Engineer: This target surface asks a binder to do several things at once. Part of it is helix crowded with positively charged arginines, part is a small greasy patch, and beside them runs a loop carrying a histidine and several acids. A side chain that suits one part may be wrong a few ångströms away. The target is a DUF86 domain-containing protein from the Terrabacteria group, and the binder is a 93-residue helical minibinder.

Target sequence: MSKIDDLTRLKHIRDASERIIQFTEGRSRSDLDTDEMLALALVRLVEIIGEAANHISPDCQGNYSNIPWRQMIGMRNRLVHAYFDVDLDILWVVVSRNIPTVLGQITTVLAMLENQ
Starting binder: SEEFKKQLLPRLKILEPILKEALADTSEEGKEKVQKKVNAFQKDFNHFAVAAPGPPDETLDFIEMADKVLDLAREENFEEAFKVLIELIKKVQ

Computed backbone of the complex, before any changes:
């Protein structure tokens, strides 16, 4: 895979992470019980992040090994256990705790790559 | 990390007798009882894995081995699941 493909995947991760933060602003865990469209949108965004992370080259992953690439891929798997069986407690932990950390890390990597 | 291993090891020790039960009782009723316990364990393990701090690569290797054990158990390949579990326990200790 090329450096340009990695850059594109990193931007996909950043953009999906920013949408998650936007969609969860002012929200709480209980909103996932009552707003099915929100929950489904968040699940899809986490899946996009995991898929993009899975397609980042091993070289790029090795160069930025402080980023938890395999955890990001694993977050998708934790959410999509069965077609209609989404664990909303896990979803909330991912979107409220893990994703803000991922966004900060990805933003730093993007800044470094764009200065090269 | 050592803190991650301290939290992981007790969970693996809970899973061990569940798999031993499957090896001892191969009836369909026995398999169903074990699958209920594996599913309950899977839910707790998913929460543990997600809440773990941003882990080094070794921590993710342990999580992935545990995932393999659970996948094999759900496929009713209990002998291989038990073998992988014992290997994982040794690596974590």
């Amino acid at each position: 895979m090329s450096k340009i493909d990695d850059l594109t995947r990193l931007k996909h991760i950043r953009d999906a992470s920013e949408r998650i933060i936007q969609f969860t602003e002012g929200r709480s865990r209980s909103d996932l019980d009552t707003d099915e469209m929100l929950a489904l949108a968040l699940v899809r965004l986490v899946e996009i992040i995991g898929e993009a992370a899975n397609h980042i080259s091993p070289d790029c992953q090795g160069n930025y090994s402080n980023i938890p690439w395999r955890q990001m891929i694993g977050m998708r798997n934790r959410l999509v256990h069965a077609y209609f069986d989404v664990d909303l407690d896990i979803l909330w932990v991912v979107v409220s705790r893990n994703i803000p950390t991922v966004l900060g890390q990805i933003t730093t990597v993007l800044a470094m790559l764009e200065n090269q | 990390s050592e803190e991650f291993k301290k939290q992981l090891l007790p969970r693996l020790k809970i899973l061990e007798p569940i798999l031993k039960e499957a090896l001892a009782d191969t009836s369909e009723e026995g398999k169903e009882k074990v699958q209920k316990k594996v599913n309950a364990f899977q839910k707790d393990f998913n929460h543990f894995a997600v809440a773990a701090p941003g882990p080094p690569d070794e921590t993710l290797d342990f999580i992935e081995m545990a995932d393999k054990v659970l996948d094999l158990a759900r496929e009713e390949n209990f002998e291989e699941a038990f073998k992988v579990l014992i290997e994982l326990i040794k690596k974590v200790q």

Engineer: How far can the effects we discuss be trusted?

Analyst: They are all computed. Structures come from a prediction model, and each verdict rests on that model's scoring of the interface, not on a laboratory measurement. Whether any of these designs really binds is unknown. Each candidate is compared with the working design, meaning the best so far, and replaces it only if it is predicted to be better.

Engineer: The first candidate carries one mutation in the binder's second helix, valine 50 to phenylalanine. What does Val50 touch to begin with?

Analyst: That can't be read, because the starting design has no reliably predicted placement on the target. With the mutation, predicted binding is much stronger, and this candidate becomes the working design. Phe50 now lies against target residues Arg78, Ile90, Val93 and Val94. The likely reason is size: a large nonpolar ring covers more of this greasy patch than valine can.

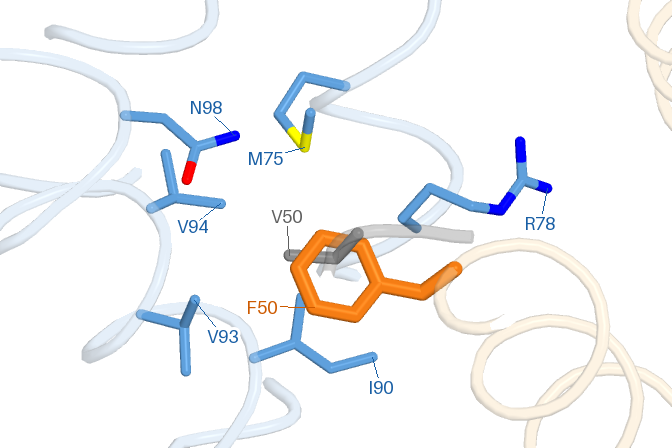
Valine 50 to phenylalanine in close-up, with the old side chain in gray, the new one in orange, and target residues Met75, Arg78, Ile90, Val93, Val94 and Asn98 in blue. These views use one predicted model apiece and draw its polar contacts as dashes; the text counts only contacts that most of the models share.

Engineer: Next is the third helix, with glutamate 64 to methionine. Glu64 of the binder forms a salt bridge with target Arg70. What happens when a flexible, uncharged side chain takes its place?

Analyst: The mutation is predicted to destabilize the complex severely, so Glu64 stays. The model no longer settles on a dependable placement, and no contacts can be assigned to Met64. Methionine has no charge to offer an arginine, which probably accounts for at least part of the loss.

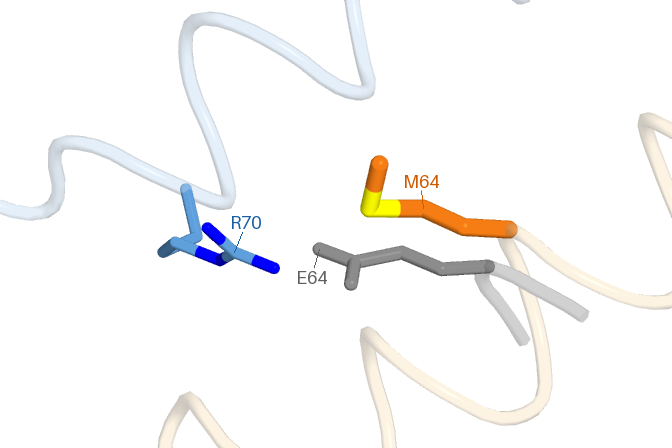
Glutamate 64 to methionine in close-up, with target residue Arg70.

Engineer: Back on the second helix, the candidate is histidine 47 to arginine. His47 hydrogen-bonds to target Asp87 and also rests against Asp87 and Ile90. Does a longer, fully charged side chain help or hurt here?

Analyst: Predicted binding is stronger, and Arg47 is carried forward. It forms salt bridges with two target acids, Asp87 and Asp89. The gain plausibly comes from charge, since arginine is reliably positive and histidine often is not.

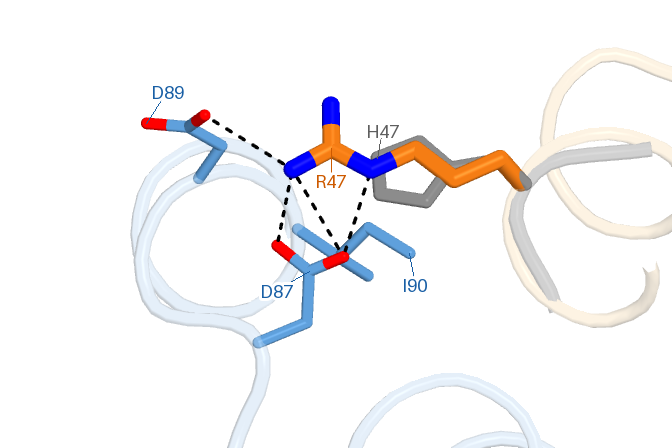
Histidine 47 to arginine in close-up, with target residues Asp87, Asp89 and Ile90.

Engineer: Glutamine 42 to arginine is also on the second helix, where Gln42 packs against target His81. Both side chains are polar, so what does the change do?

Analyst: It is predicted to stabilize the complex, and the working design now includes Arg42. The new side chain keeps the packing on His81 and adds a hydrogen bond to that residue's backbone. Elsewhere, binder Asp67 now packs on target Asn77. Arginine's greater length and hydrogen-bonding capacity may explain the improvement.

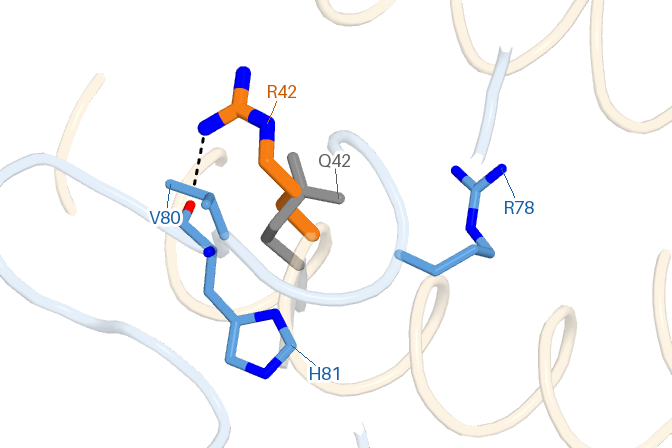
Glutamine 42 to arginine in close-up, with target residues Arg78, Val80 and His81.

Engineer: What about a position away from the interface? Glutamate 76 to aspartate sits in a binder loop, and Glu76 makes no steady contact with the target.

Analyst: Predicted binding is essentially unchanged, so the working design stays as it is. Asp76 makes no steady contact either. The packing of binder Asp67 on target Asn77 disappears from the model, without a visible cost. With the charge kept and no partner nearby, a small effect is unsurprising.

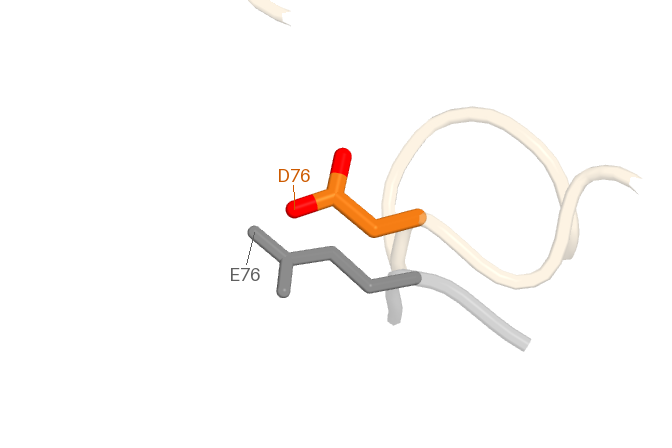
Glutamate 76 to aspartate in close-up, with no target residue close enough to be drawn.

Engineer: Position 42 comes up again, this time as arginine 42 to histidine. Arg42 hydrogen-bonds to the backbone of target His81 and packs on its side chain. Can histidine do the same job?

Analyst: Predicted binding is weaker, and Arg42 is retained. Yet His42 keeps both of those contacts. The differences lie nearby: binder Asn46 loses its hydrogen bond to and packing on His81, and binder Pro55 loses its packing on target Gln71. The contacts at position 42 alone therefore don't explain the result.

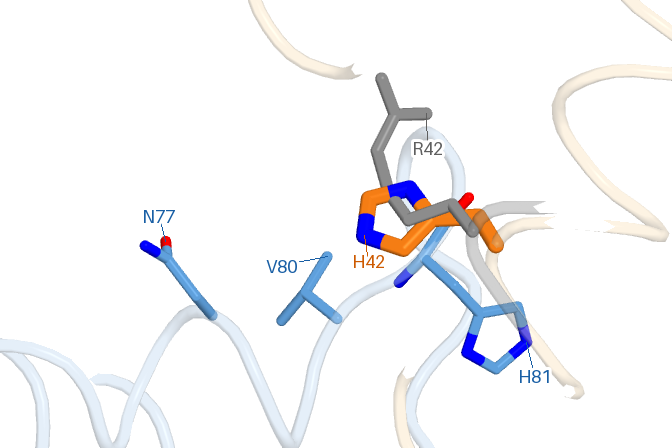
Arginine 42 to histidine in close-up, with target residues Asn77, Val80 and His81.

Engineer: The next candidate combines two mutations: asparagine 39 to aspartate, in the second helix, and glycine 54 to aspartate, in the loop that follows. Asn39 packs on target Ala82, while Gly54 only grazes target Gln71. What do two added negative charges do?

Analyst: Together they are predicted to stabilize the complex, and both enter the working design. Asp39 still packs on Ala82, and Asp54 has no steady contact with the target. Nothing in these contacts accounts for the gain, and with the pair made together, neither mutation can be given the credit.

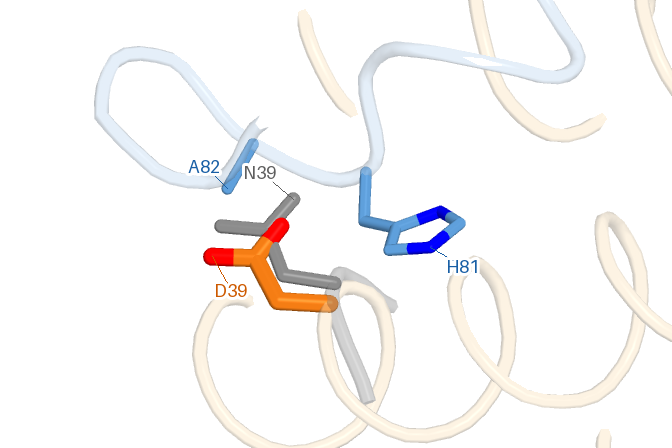
Asparagine 39 to aspartate in close-up, with target residues His81 and Ala82.

Engineer: Now the greasy patch again, with phenylalanine 50 to leucine. Phe50 packs on target Arg78, Ile90, Val93 and Val94. Leucine is also nonpolar, so is that enough?

Analyst: Predicted binding is much weaker, and Phe50 remains. Leu50 packs only on Ile90, and binder Arg42 also loses its hydrogen bond to the backbone of target His81. Leucine is nonpolar but smaller and not aromatic, so it probably leaves much of the patch uncovered.

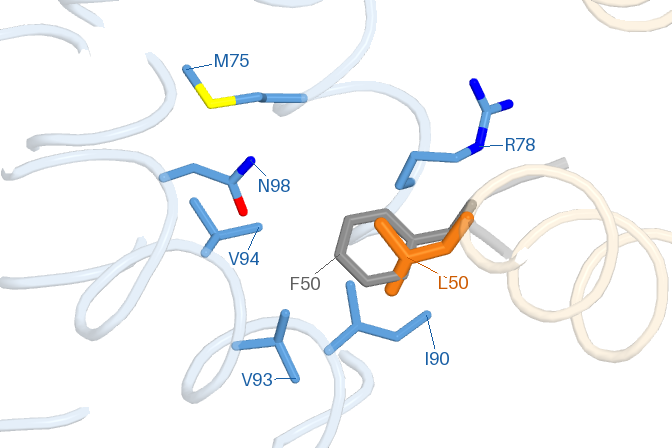
Phenylalanine 50 to leucine in close-up, with target residues Met75, Arg78, Ile90, Val93, Val94 and Asn98.

Engineer: In the third helix, the candidate is arginine 74 to lysine. Arg74 of the binder sits close to target Arg76, two like charges near each other. What does lysine do there?

Analyst: The complex is predicted to be destabilized, so Arg74 is kept. Lys74 has no steady target contact, and binder Arg42 loses its hydrogen bond to the backbone of target His81. Moving a like charge away from Arg76 might be expected to help, so the local contacts don't explain this result.

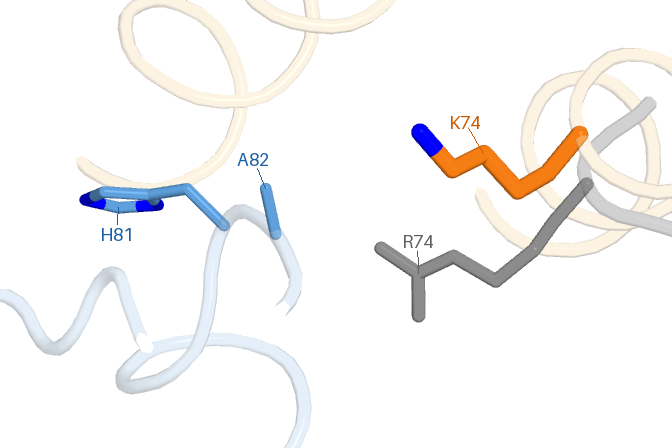
Arginine 74 to lysine in close-up, with target residues His81 and Ala82.

Engineer: Lysine 43 to arginine swaps one positive side chain for another in the second helix. Lys43 packs on target His81. Does the type of positive charge matter?

Analyst: Hardly at all: the predictions put this candidate level with the working design, which is left unchanged. Arg43 still packs on His81 and gains a salt bridge with target Asp85. That extra contact brings no predicted advantage, a reminder that counting salt bridges is not the same as ranking designs.

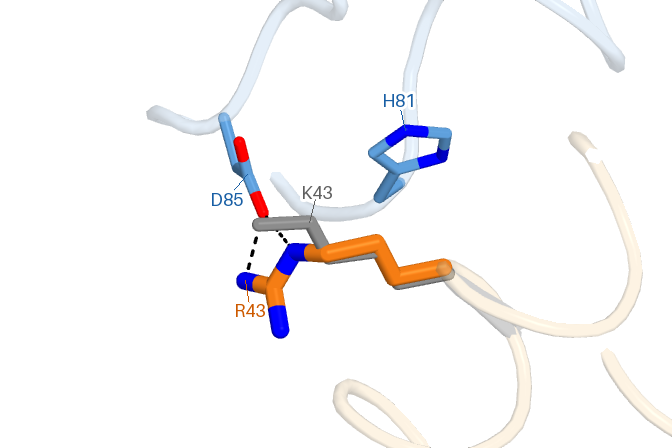
Lysine 43 to arginine in close-up, with target residues His81 and Asp85.

Engineer: Two mutations arrive together in the third helix: aspartate 67 to tyrosine and arginine 74 to phenylalanine. Asp67 hydrogen-bonds to and packs on target Asn77 and forms a salt bridge with target Arg78. Arg74 lies near target Arg76. What do two aromatic rings do here?

Analyst: Predicted binding is much weaker, and neither mutation is adopted. The model gives no trustworthy placement, so no contacts can be listed for Tyr67 or Phe74. Losing the negative charge that faces Arg78 is a plausible contributor, but this pair can't show how the damage is divided.

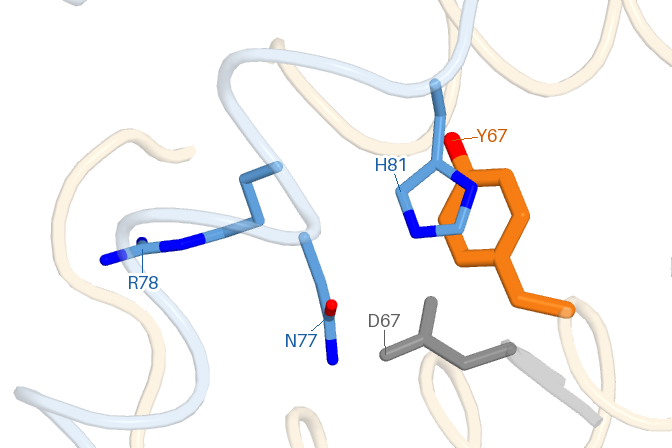
Aspartate 67 to tyrosine in close-up, with target residues Asn77, Arg78 and His81.

Engineer: Phenylalanine 50 to tyrosine keeps the ring that packs on target Arg78, Ile90, Val93 and Val94, but adds a hydroxyl group. Is the ring what counts?

Analyst: Not by itself. This mutation is predicted to destabilize the complex badly, and Phe50 stays in place. No dependable placement is left from which to read contacts for Tyr50. The likely problem is polarity, since the hydroxyl group is poorly suited to a greasy patch.

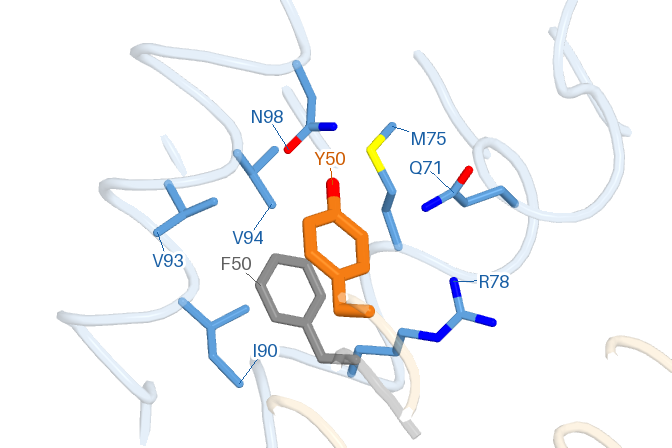
Phenylalanine 50 to tyrosine in close-up, with target residues Gln71, Met75, Arg78, Ile90, Val93, Val94 and Asn98.

Engineer: Aspartate 57 to asparagine, in the third helix, removes a charge while barely changing the size. Asp57 forms a salt bridge with target Arg70. Is the charge essential?

Analyst: Apparently not at this position. Predicted binding is about the same, so the working design keeps Asp57. Asn57 replaces the salt bridge with a hydrogen bond to Arg70. A polar partner may be enough here, perhaps because binder Asp61 and Glu64 also form salt bridges with that arginine.

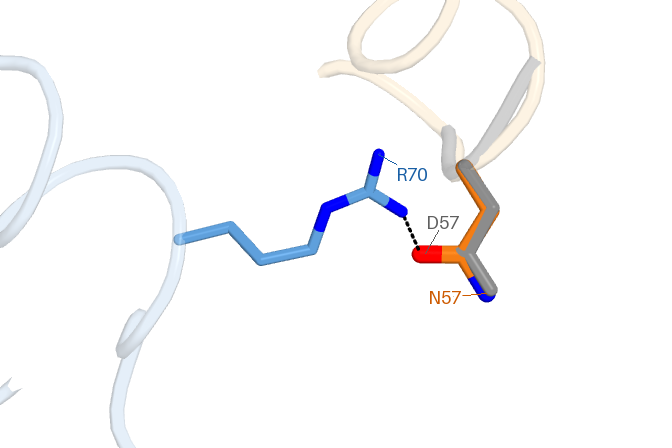
Aspartate 57 to asparagine in close-up, with target residue Arg70.

Engineer: The same position can also be made greasy, with aspartate 57 to leucine. The starting point is again the salt bridge to target Arg70. How does that compare?

Analyst: Here predicted binding is weaker, and Asp57 is kept. Leu57 makes only slight contact with Arg70. Set beside the asparagine candidate, this suggests that position 57 needs polarity more than it needs a full charge.

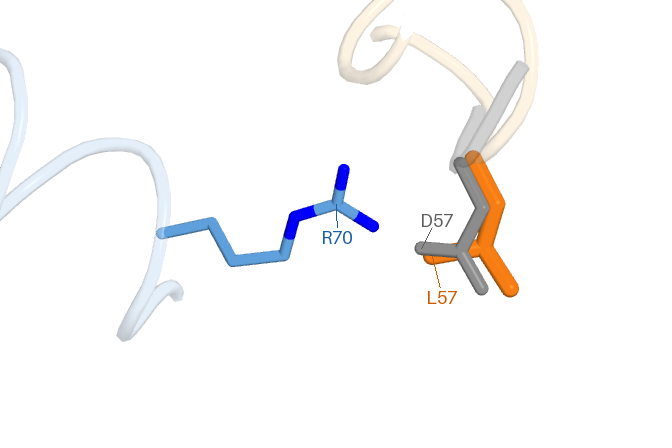
Aspartate 57 to leucine in close-up, with target residue Arg70.

Engineer: Another pair spans two helices: arginine 42 to lysine and glutamate 64 to tryptophan. Arg42 hydrogen-bonds to the backbone of target His81 and packs on it, while Glu64 forms a salt bridge with target Arg70. What is the combined effect?

Analyst: The pair is predicted to destabilize the complex strongly, and both original residues remain. There is no reliable placement, so neither Lys42 nor Trp64 has contacts to describe. Tryptophan can't supply the negative charge that Arg70 loses, which fits the earlier methionine result, but the share due to Lys42 is unknown.

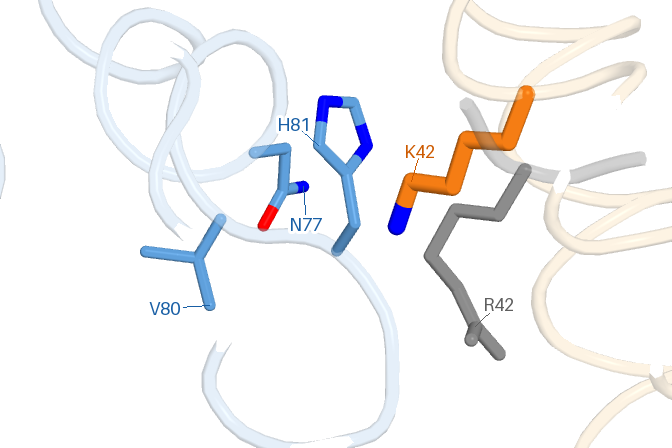
Arginine 42 to lysine in close-up, with target residues Asn77, Val80 and His81.

Engineer: Asparagine 46 to aspartate is a small change in the second helix. Asn46 hydrogen-bonds to the backbone of target Asn77 and Val80 and to Arg78 and His81, and it packs on the last two. With an arginine so close, does a negative charge pay off?

Analyst: Predicted binding is much weaker, so Asn46 stays. Asp46 does gain a salt bridge with Arg78 and keeps its packing and the hydrogen bond to His81, but the backbone hydrogen bonds to Asn77 and Val80 are gone. Elsewhere, binder Lys43 gains a salt bridge with target Asp85, while Asp39 loses its packing on Ala82 and Arg42 its hydrogen bond to the His81 backbone. One new charge pair probably doesn't replace that lost network.

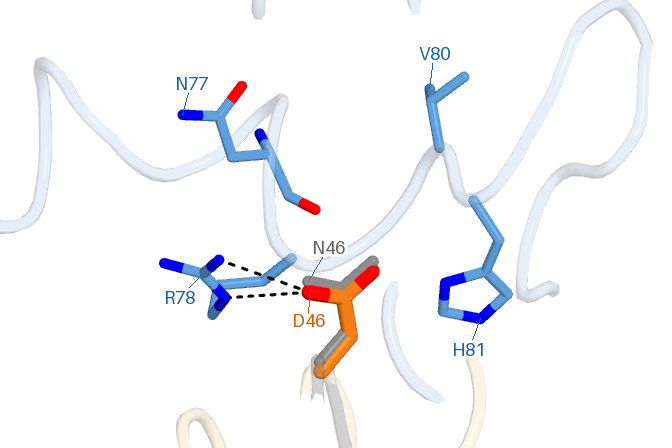
Asparagine 46 to aspartate in close-up, with target residues Asn77, Arg78, Val80 and His81.

Engineer: Aspartate 67 to lysine tests the third helix with a single mutation. Asp67 hydrogen-bonds to and packs on target Asn77 and pairs with target Arg78. What follows from reversing its charge?

Analyst: A large predicted loss of binding, and Asp67 is retained. The model finds no convincing placement for this candidate. Lysine would set a positive charge where Asp67 met Arg78, so repulsion is the probable reason. This time nothing else changes, so the loss belongs to position 67.

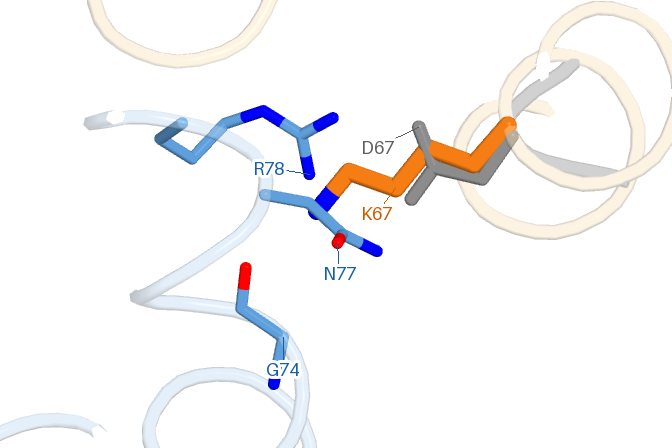
Aspartate 67 to lysine in close-up, with the variant laid onto the earlier design's pose and target residues Gly74, Asn77 and Arg78 drawn.

Engineer: One more pair: asparagine 46 to tryptophan, in the second helix, and proline 55 to histidine, in the loop. Asn46 has the hydrogen bonds and packing already described, and Pro55 packs on target Gln71. What does this bulkier pair do?

Analyst: It is predicted to destabilize the complex greatly, and the working design stands. No contacts can be read for Trp46 or His55, because the placement is not dependable. Tryptophan is much larger than asparagine and can't reproduce its set of hydrogen bonds, a likely part of the problem. The effect of His55 can't be separated.

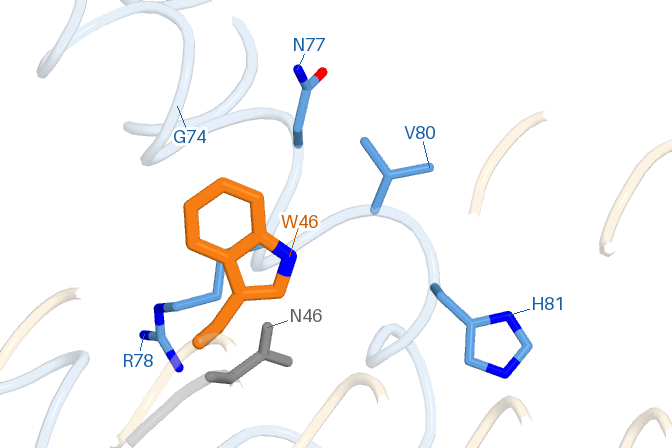
Asparagine 46 to tryptophan in close-up, with target residues Gly74, Asn77, Arg78, Val80 and His81.

Engineer: Which design comes out best overall?

Analyst: It is the one carrying Asp39, Arg42, Arg47, Phe50 and Asp54. Its predicted binding is much stronger than the starting design's, and its placement on the target is now confidently modelled.

Final design: SEEFKKQLLPRLKILEPILKEALADTSEEGKEKVQKKVDAFRKDFNRFAFAAPDPPDETLDFIEMADKVLDLAREENFEEAFKVLIELIKKVQ

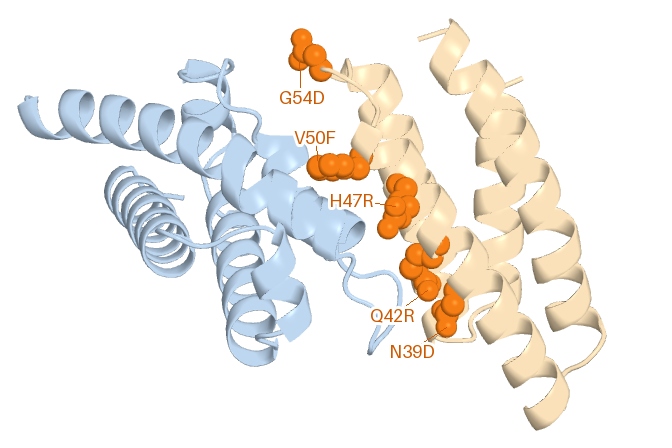
The whole final complex, with the target in pale blue, the binder in pale orange, and the side chains that differ from the start shown as orange spheres.

Engineer: What, then, does this target want from a binder?

Analyst: The predictions favor matching each part of the surface with its own chemistry. At position 50, facing target Ile90, Val93 and Val94, they favor phenylalanine: valine, leucine and tyrosine all do much worse, so the side chain should be large, aromatic and free of polar groups.

Against the target's arginines, the third helix should present acids. Glu64 faces Arg70, and its replacement by methionine is costly; tryptophan points the same way, though it was paired with another change. Asp67 faces Asn77 and Arg78 and should not become lysine. Position 57 is more tolerant: asparagine serves about as well as aspartate, but leucine does not.

On the second helix, positive side chains suit the loop. Arginine is favored at 47, near Asp87 and Asp89, and at 42, beside His81, where glutamine and histidine are both predicted to be weaker. At 43, lysine and arginine are equivalent. Asn46 is best left alone, since even aspartate, similar in size, is costly.

Some points stay open. The benefit of Asp39 and Asp54 is shared and unexplained, and so is the preference for arginine over lysine at 74. What to avoid is clearer: greasy side chains opposite Arg70, a positive charge opposite Arg78, a polar group in the greasy patch, and the assumption that one added salt bridge makes up for a lost network of contacts.